Mutating an antibody Fv against a DUF4286 protein

The surface this antibody covers is made of an exposed β-strand, the helix and loop that lead into it, and a neighbouring loop near the N-terminus. It belongs to a DUF4286 domain-containing protein from an Acidobacteriota bacterium. Nothing here is measured in the lab: the structures are modelled, and every outcome is called from how the predicted interface fares.

Target sequence: MLVYEVTVCLQYADEEAFRGFMTEAHIPDIVATGCFDQVSFQRLGEKHFRTQYQALHQEDLDRYLTQHAPQFREDFLKHFPGETEVERQVWTIEQSWS

Starting Fv: VH: QVQLVQSGAEVKKPGSSVKVSCKASGGTSRALVISWVRQAPGQGLEWMGWIFTKGGITNYAQKFQGRVIITADESSNTAYMELNSLKSEDTAVYYCAKALAYEYDGDEITPDLVFPIWGQGTMVTVSS VL: DIVLTQTPLSLPVSLGDQASISCRSSQSLLDSDGFNVLHWYLQKPGQSPKLLIYKASYRFSGVPDRFSGSGSGTDFTLKISRVEAEDLGVYFCSQDLNPSSVTFGAGTKLELK

Predicted starting complex, target first:
């Protein structure tokens, strides 16, 4: 299992507009691709957000990154042009407890 | 909001080096893309290079490759620009400037090299 | 390097006039994301440059709406609908299509007649 992690620091974007876009459009549309089995949207203080997209297999993440991510990135940038700083990284889940 | 404060004016002899500091404070980011831009008296703006303060990733203008060294101290949130082998034509105001935005994937940094925030400038005079 | 040519180099105006400044690029500034990466700054005497417009047409936070940018590809325009005294100074365009090669135009001086 893998976690695709996207951290967004808001620079000039309105925080309420960003939260609305993410929860009402962007993340639901990404979930609809079927590439991820769990998604969480998290906040660290003001203007600092993270979305974690869990993929069961590398092939699911690869499908997202090649077939879907470019359009979602482009749409995001057109909604918040130069208004955010974005960091991306991929985690491999070594073990989980429940 | 981020503020950039630069070190004071310097007078240098030809053949020497100068190192200008740029301290960042405030803002919501843990990392910055800082560019250095100079302006000779009565002239336009000339971009020199940038640094991404996380991991010290740099990119230099071809004209300055081999003469400029841009570094950062992440603990003090300070970027530095060192220009070597100074000549009289290097007399200029040197600015640091924060890039508008960036995307970082752990390997590649894609900055928007648009500068909403500038330091106050540092005059460097090179004379015999 | 991409050359940016600004016209005119000097633009005398009266307060309240409309002003229009051109920036022409030696190459298309359309990036792979569909943005025209041409930006506009104002530099007043003794001051650092101030960002006005980025990516051809996006007005930076706090910039008055009398400033507008337009254009695509190689030809770009900055317009000021009603010039005020605080708008006087030197206007620069810049581009960042290649992150190894940021360039600026030579400037347009907006000054009183």
């Amino acid at each position: 299992m893998l976690v695709y992690e996207v951290t967004v620091c808001l620079q000039y974007a309105d925080e309420e507009a960003f939260r609305g876009f993410m929860t009402e459009a962007h993340i639901p549309d990404i979930v609809a691709t079927g590439c991820f089995d769990q998604v969480s949207f998290q906040r660290l203080g003001e203007k600092h957000f993270r979305t974690q997209y869990q993929a069961l297999h590398q092939e699911d993440l690869d499908r997202y990154l090649t077939q879907h991510a470019p359009q979602f990135r482009e749409d995001f940038l057109k909604h918040f042009p130069g208004e955010t700083e974005v960091e991306r990284q991929v985690w491999t889940i070594e073990q989980s407890w429940s | 909001q981020v503020q950039l404060v630069q070190s004071g004016a310097e007078v240098k002899k030809p053949g020497s080096s100068v190192k200008v500091s740029c301290k960042a404070s405030g803002g919501t980011s843990r990392a910055l893309v800082i560019s250095w831009v100079r302006q000779a008296p009565g002239q336009g703006l000339e971009w020199m290079g940038w640094i991404f303060t996380k991991g010290g990733i740099t990119n230099y203008a071809q004209k300055f490759q081999g003469r400029v060294i841009i570094t950062a101290d992440e603990s003090s949130n300070t970027a530095y620009m060192e220009l070597n082998s100074l000549k009289s034509e290097d007399t200029a105001v040197y600015y640091c400037a924060k890039a508008l935005a960036y995307e970082y994937d752990g390997d590649e940094i894609t900055p928007d090299l648009v500068f909403p925030i500038w330091g106050q400038g540092t005059m460097v005079t090179v004379s015999s | 390097d991409i050359v940016l040519t600004q016209t005119p180099l000097s633009l005398p105006v009266s307060l309240g006039d409309q002003a229009s400044i051109s920036c022409r690029s030696s190459q298309s500034l359309l990036d792979s994301d569909g943005f025209n990466v041409l930006h506009w700054y104002l530099q007043k005497p003794g001051q650092s440059p101030k960002l006005l417009i980025y990516k051809a047409s996006y007005r930076f936070s706090g910039v008055p709406d009398r400033f507008s940018g337009s254009g695509s590809g190689t030809d770009f325009t900055l317009k000021i609908s009603r010039v005020e005294a605080e708008d006087l100074g030197v206007y620069f365009c810049s581009q960042d299509l290649n992150p190894s090669s940021v360039t600026f135009g030579a400037g347009t001086k907006l000054e009183l007649k």

Binder residues carry H: or L: for the heavy or light chain, and target residues have no prefix. Numbering runs sequentially along each chain, without an antibody scheme.

In the starting model, CDR-H3 pairs with the strand at Val86 and Arg88, CDR-H1 reaches Gln11 and Glu85, and the light chain covers the helix and Pro81. Each trial is compared with the baseline, meaning the best design so far.

Trial 1 is H:Asp112→Glu, in CDR-H3, where the aspartate only grazes Gly82. Predicted affinity falls far below the baseline. The Fv adopts a different pose, with the glutamate brushing Arg88. So marginal a contact does not explain the loss, though the extra methylene may disturb the shape of the loop.

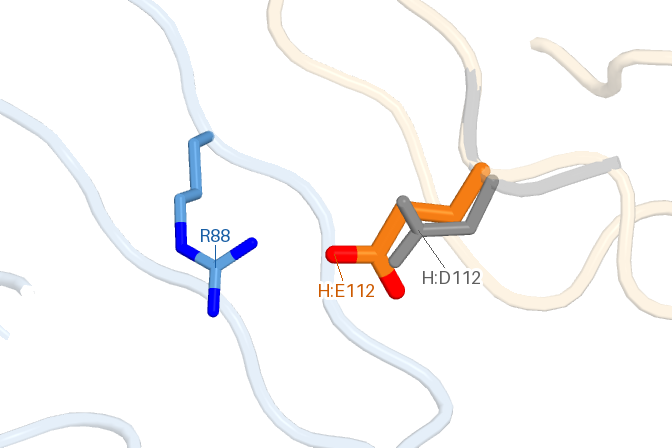
H:Asp112→Glu near Arg88, with the old binder laid onto the new pose, the old side chain gray, the new one orange and target residues blue. The close-ups each come from a single predicted structure, whose polar contacts are dashed; the text counts only contacts that most of the models share.

Trial 2, H:Ser29→Gly, changes a CDR-H1 serine that hydrogen-bonds to Gln11 and Glu85. Carrying it, the binder is expected to attach less firmly. Glycine makes no steady contact, and although H:Arg30 now rests against His48, that apparently cannot make up for the missing hydroxyl.

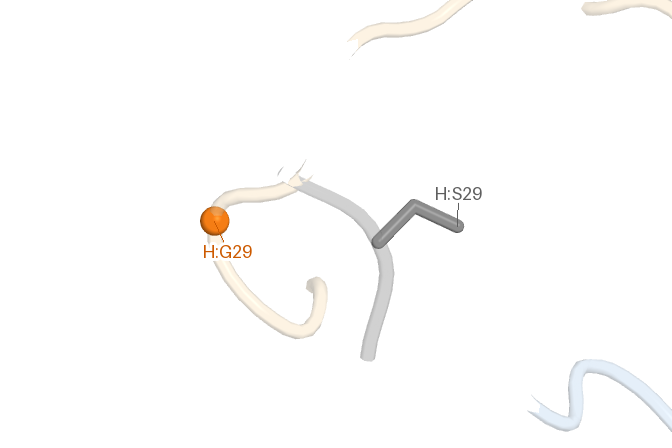
H:Ser29→Gly, with the old binder laid onto the new pose and no target residue near enough to draw.

Trial 3 is L:Phe35→Leu in CDR-L1. The phenylalanine lies against Leu77, Lys78 and Pro81, where the helix gives way to the loop. The mutation hurts predicted binding. Leucine holds none of these contacts steadily, which suggests that the patch needs the reach and flat face of a ring as well as hydrophobicity.

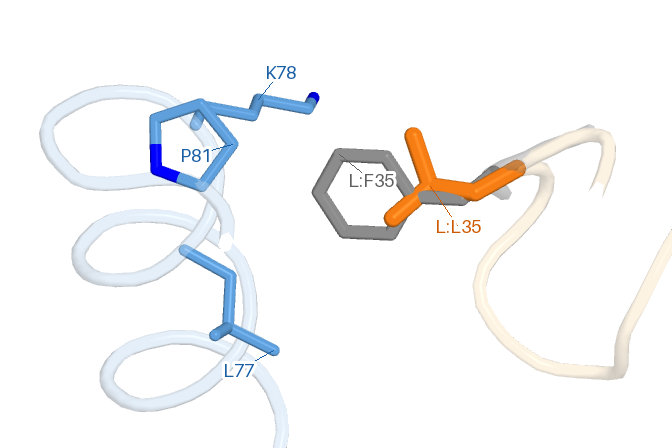
L:Phe35→Leu with Leu77, Lys78 and Pro81.

Trial 4 moves next door with L:Gly34→His, at a glycine with no lasting target contact. The prediction is about level with the baseline, which stays as it is. The histidine just skims Glu74, so there seems to be room for a side chain here but little for this one to grip.

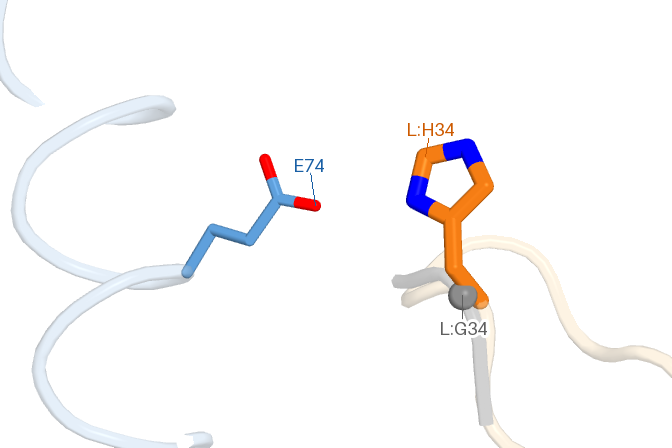
L:Gly34→His with Glu74.

Trial 5, L:Phe60→Ile, replaces a CDR-L2 ring that packs against Tyr12. In the model, this makes the Fv bind far worse. Isoleucine only brushes Pro81 and Gly82, and the pose shifts. H:Glu103 gains packing on Arg88, but H:Leu100 leaves Tyr12, H:Ser29 loses its bond to Gln11, and the H:Lys54 salt bridge to Glu87 breaks. Contact with Tyr12 probably helps set the angle of the whole Fv.

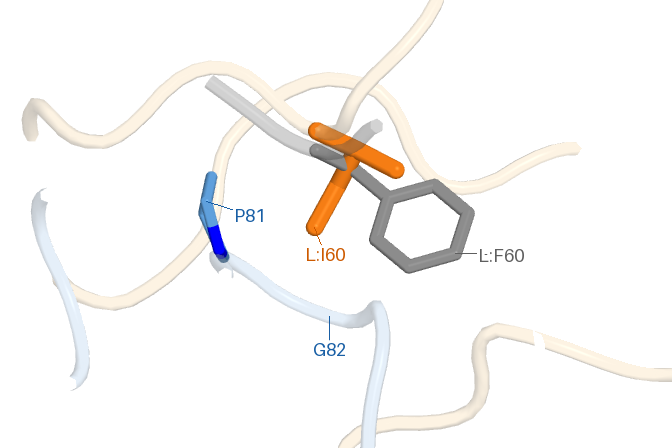
L:Phe60→Ile with Pro81 and Gly82, the old binder laid onto the new pose.

Trial 6 is H:Ser29→Arg, at the serine bonded to Gln11 and Glu85. The variant is predicted to bind much less strongly than the baseline. Arginine could in principle pair with Glu85, yet it finds no stable partner. As with glycine, the serine's bonds are gone, and the site seems to need a short donor close to the backbone.

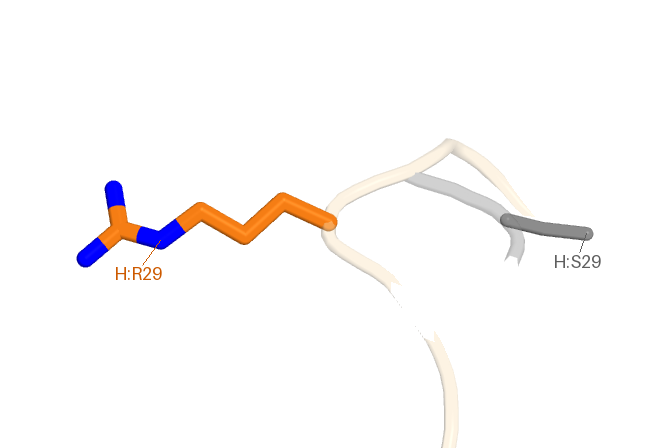
H:Ser29→Arg, with the old binder laid onto the new pose and no target residue within drawing range.

Trial 7, H:Ala31→Tyr, alters a CDR-H1 alanine in only glancing contact with Glu85. Predicted affinity improves, and this design becomes the baseline. The tyrosine packs against Glu87, while H:Tyr102 gives up its packing and hydrogen bond there and H:Lys54 loses its salt bridge. Covering this part of the strand with a ring is apparently worth more than those contacts, perhaps because exposed polar interactions must compete with water.

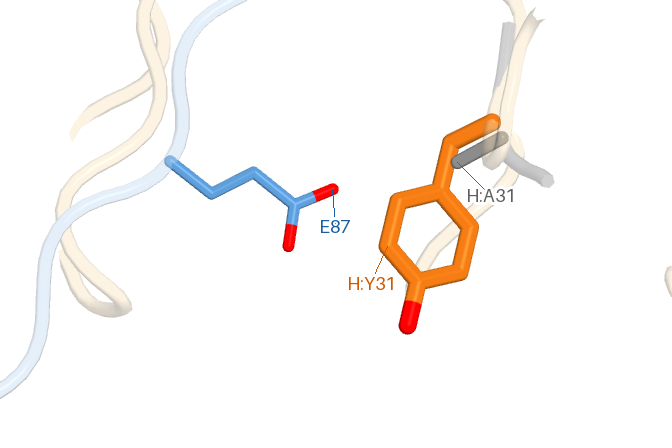
H:Ala31→Tyr with Glu87.

Trial 8 is H:Glu103→Phe in CDR-H3. The glutamate lies along Arg73 and forms salt bridges with both Arg73 and Arg88, linking the target's helix and strand. With this mutation, the modelled hold on the target is less firm. The ring packs on Val86 and Arg88, and L:Asp33 gains contact with Leu77, but H:Arg30 and H:Tyr31 no longer pack on Glu87. Nonpolar contact seems a poor trade for an acid between two arginines.

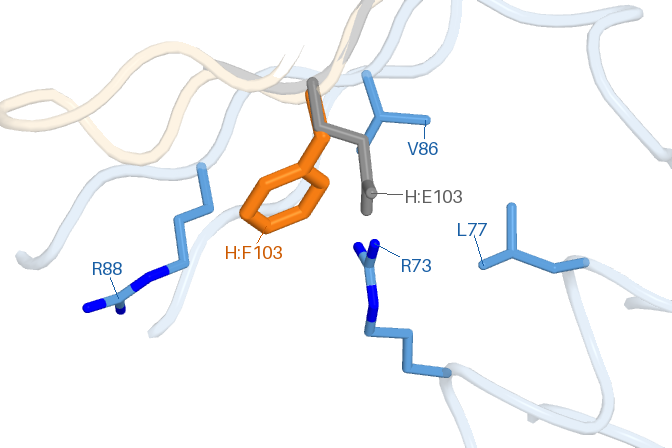
H:Glu103→Phe with Arg73, Leu77, Val86 and Arg88.

Trial 9, L:Phe60→Glu, returns to the ring beside Tyr12. It hurts computed binding. The glutamate both packs against Tyr12 and hydrogen-bonds to it, while H:Thr28 loses its bond to Gln11. Staying on Tyr12 may be why the penalty is milder than for isoleucine, although the baselines differ. Both results suggest that an aromatic partner suits this tyrosine best.

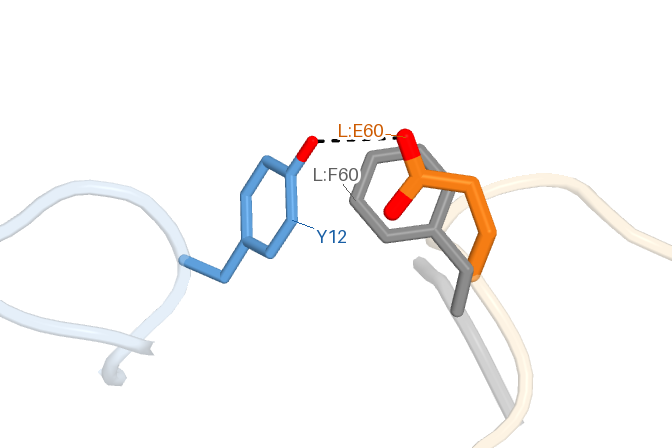
L:Phe60→Glu with Tyr12.

Trial 10 is H:Ser29→Met, again at the partner of Gln11 and Glu85. The prediction comes out far worse than the baseline. Methionine settles on nothing, and neighbouring H:Thr28 loses its hold on the Leu10 backbone, Gln11 and Lys47, though H:Tyr102 regains its bond to Glu87. Glycine, arginine and methionine all forfeit the serine's bonds, and the long side chains may also be hard to fit.

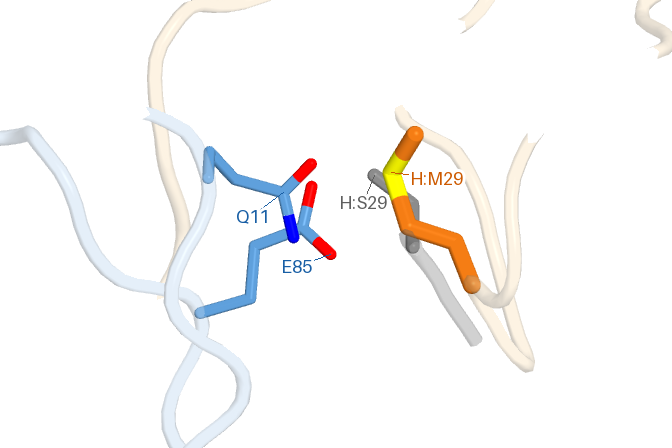
H:Ser29→Met with Gln11 and Glu85.

Trial 11, H:Glu103→Ser, replaces the acid bridging Arg73 and Arg88. The modelled Fv binds far worse. Serine still packs against Arg88 but makes neither salt bridge, and over in CDR-H1, H:Thr28 lets go of Leu10, Gln11 and Lys47. Polarity without the charge and reach appears insufficient here.

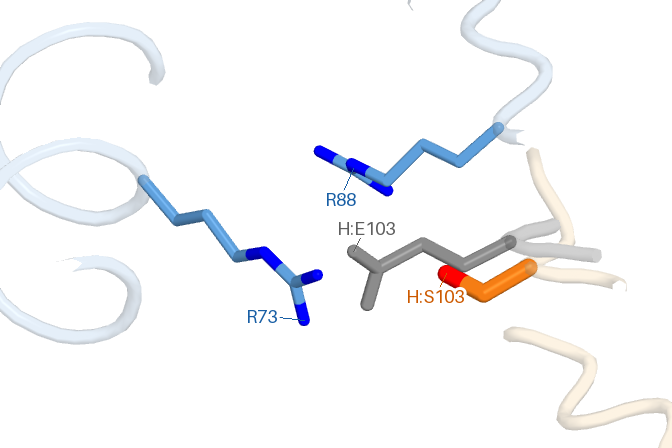
H:Glu103→Ser with Arg73 and Arg88, the old binder laid onto the new pose.

Trial 12 is H:Tyr102→Lys. This CDR-H3 tyrosine packs on Glu85 and makes a main-chain hydrogen bond with Val86. The variant is expected to bind less strongly than the baseline. Lysine keeps both interactions and adds a salt bridge to Glu85, but H:Arg30 loses its packing and salt bridge with Glu87, and H:Thr28 slips off Lys47. Glu85 already pairs with H:Lys98 in the starting model, so another positive charge may add little, whereas the ring may help support CDR-H1.

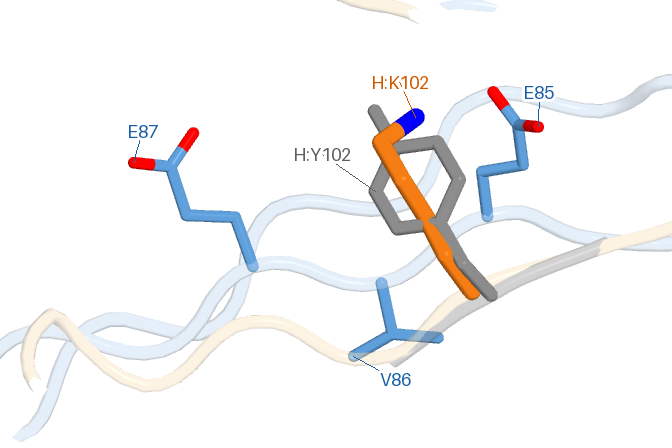
H:Tyr102→Lys with Glu85, Val86 and Glu87.

Trial 13, H:Gly106→Tyr, lies further along CDR-H3, where the glycine scarcely meets Arg88. Computed affinity rises, and the mutation joins H:Tyr31 in the baseline. The tyrosine packs against Arg88 and Gln89 and forms a main-chain hydrogen bond with Arg88, while H:Asp105 now packs on that arginine and makes a salt bridge with it. Replacing a flexible glycine probably steadies the loop and extends its pairing along the strand.

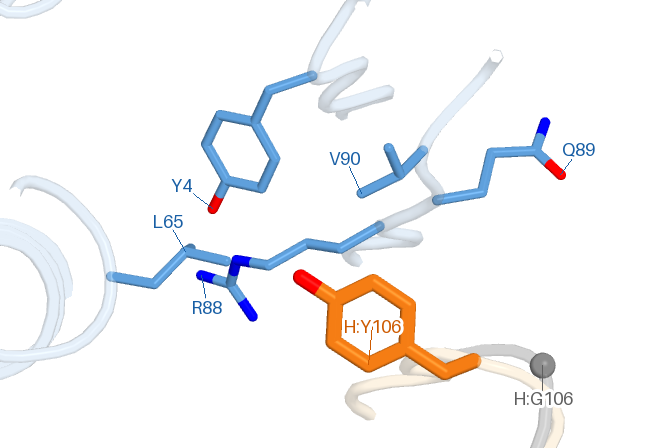
H:Gly106→Tyr with Tyr4, Leu65, Arg88, Gln89 and Val90.

Trial 14 tries H:Glu103→Phe on this new baseline, where the glutamate still bridges Arg73 and Arg88. The binder is predicted to attach far less firmly. This time the ring lies against Arg73, Leu77 and Val86, and L:Asp33 again picks up Leu77. Even with H:Asp105 available to pair with Arg88, hydrophobic packing does not seem to replace the glutamate's salt bridges.

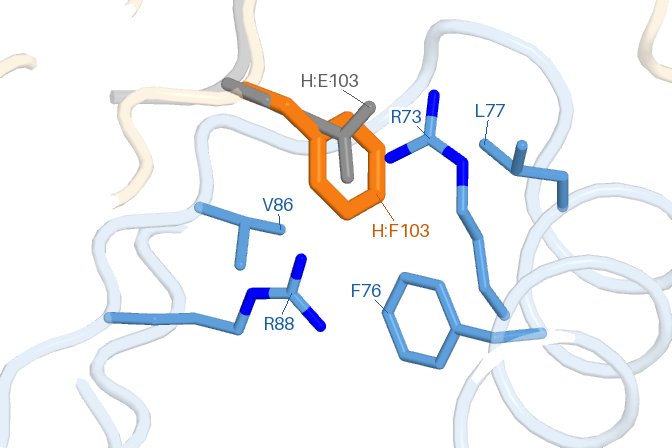
H:Glu103→Phe with Arg73, Phe76, Leu77, Val86 and Arg88.

Trial 15 is H:Tyr104→Asp. The tyrosine pairs through its backbone with Val86 and Arg88 and lays its ring on Glu87. The change hurts predicted binding. Aspartate keeps the backbone bonds and still touches Glu87, but now sets one negative charge beside another, the likely cost along with the lost ring. H:Arg30 comes off Cys9 and Glu87, and H:Thr28 off Gln11. New links from H:Lys54 to Glu87, H:Lys98 to Gln11 and L:Tyr54 to Glu83 do not make up the difference.

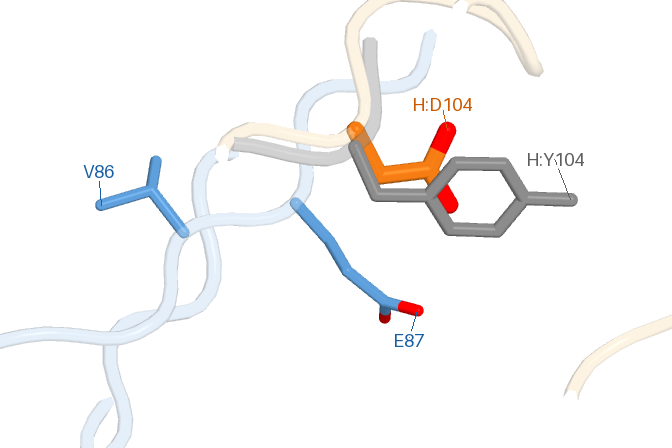
H:Tyr104→Asp with Val86 and Glu87.

Trial 16, H:Glu103→Val, again replaces the partner of Arg73 and Arg88. The model places it far below the baseline. Valine only grazes Val86 and Arg88, H:Thr28 loses its bond to Gln11, and H:Arg30 loses its packing on Cys9 and Glu87. Aromatic, small polar and branched replacements all fall short here, which points to the carboxylate as what matters.

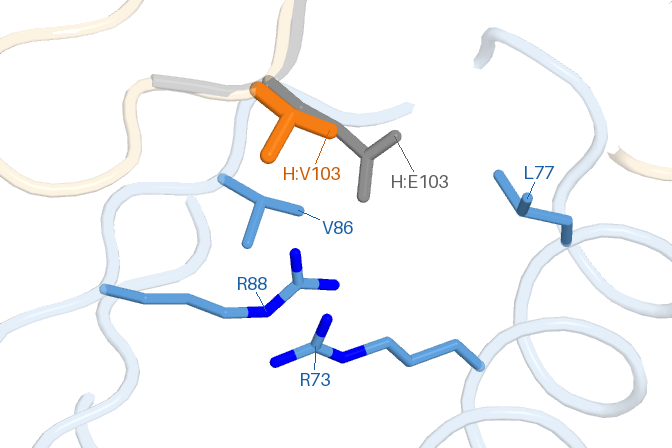
H:Glu103→Val with Arg73, Leu77, Val86 and Arg88.

The best design overall carries H:Ala31→Tyr + H:Gly106→Tyr. It is predicted to bind far better than the starting Fv, and its interface is modelled with confidence.

Final Fv: VH: QVQLVQSGAEVKKPGSSVKVSCKASGGTSRYLVISWVRQAPGQGLEWMGWIFTKGGITNYAQKFQGRVIITADESSNTAYMELNSLKSEDTAVYYCAKALAYEYDYDEITPDLVFPIWGQGTMVTVSS VL: DIVLTQTPLSLPVSLGDQASISCRSSQSLLDSDGFNVLHWYLQKPGQSPKLLIYKASYRFSGVPDRFSGSGSGTDFTLKISRVEAEDLGVYFCSQDLNPSSVTFGAGTKLELK

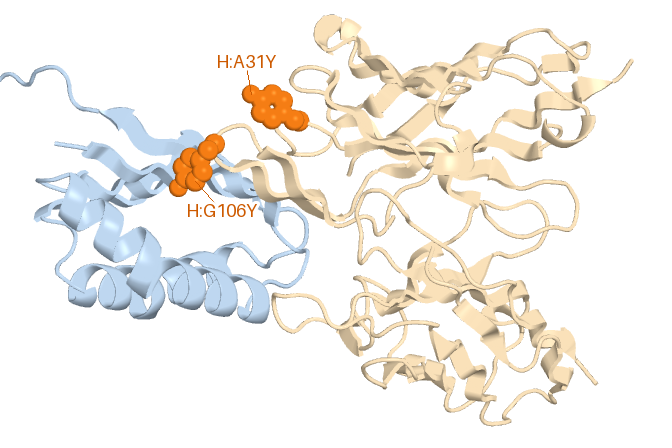
The whole final complex, with the target pale blue, the binder pale orange and the side chains that differ from the start as orange spheres.

The predictions favor a binder that pairs its backbone with the exposed strand at Val86 and Arg88 and covers the side chains from Glu85 to Gln89 with aromatic rings, here tyrosines at H:31, H:102, H:104 and H:106. They also favor a glutamate at H:103 between Arg73 and Arg88, a small hydroxyl at H:29 for Gln11 and Glu85, and phenylalanines at L:35 for the Leu77 to Pro81 patch and at L:60 for Tyr12.

They disfavor removing the charge at H:103, putting glycine or a long side chain at H:29, placing an acid at H:104 beside Glu87, swapping the light-chain phenylalanines for non-aromatic residues, and lengthening H:Asp112 to glutamate. A new salt bridge or hydrogen bond is no guarantee of a predicted gain when it costs a ring. On this surface, the gains come from putting tyrosine where a small residue only just reaches the strand.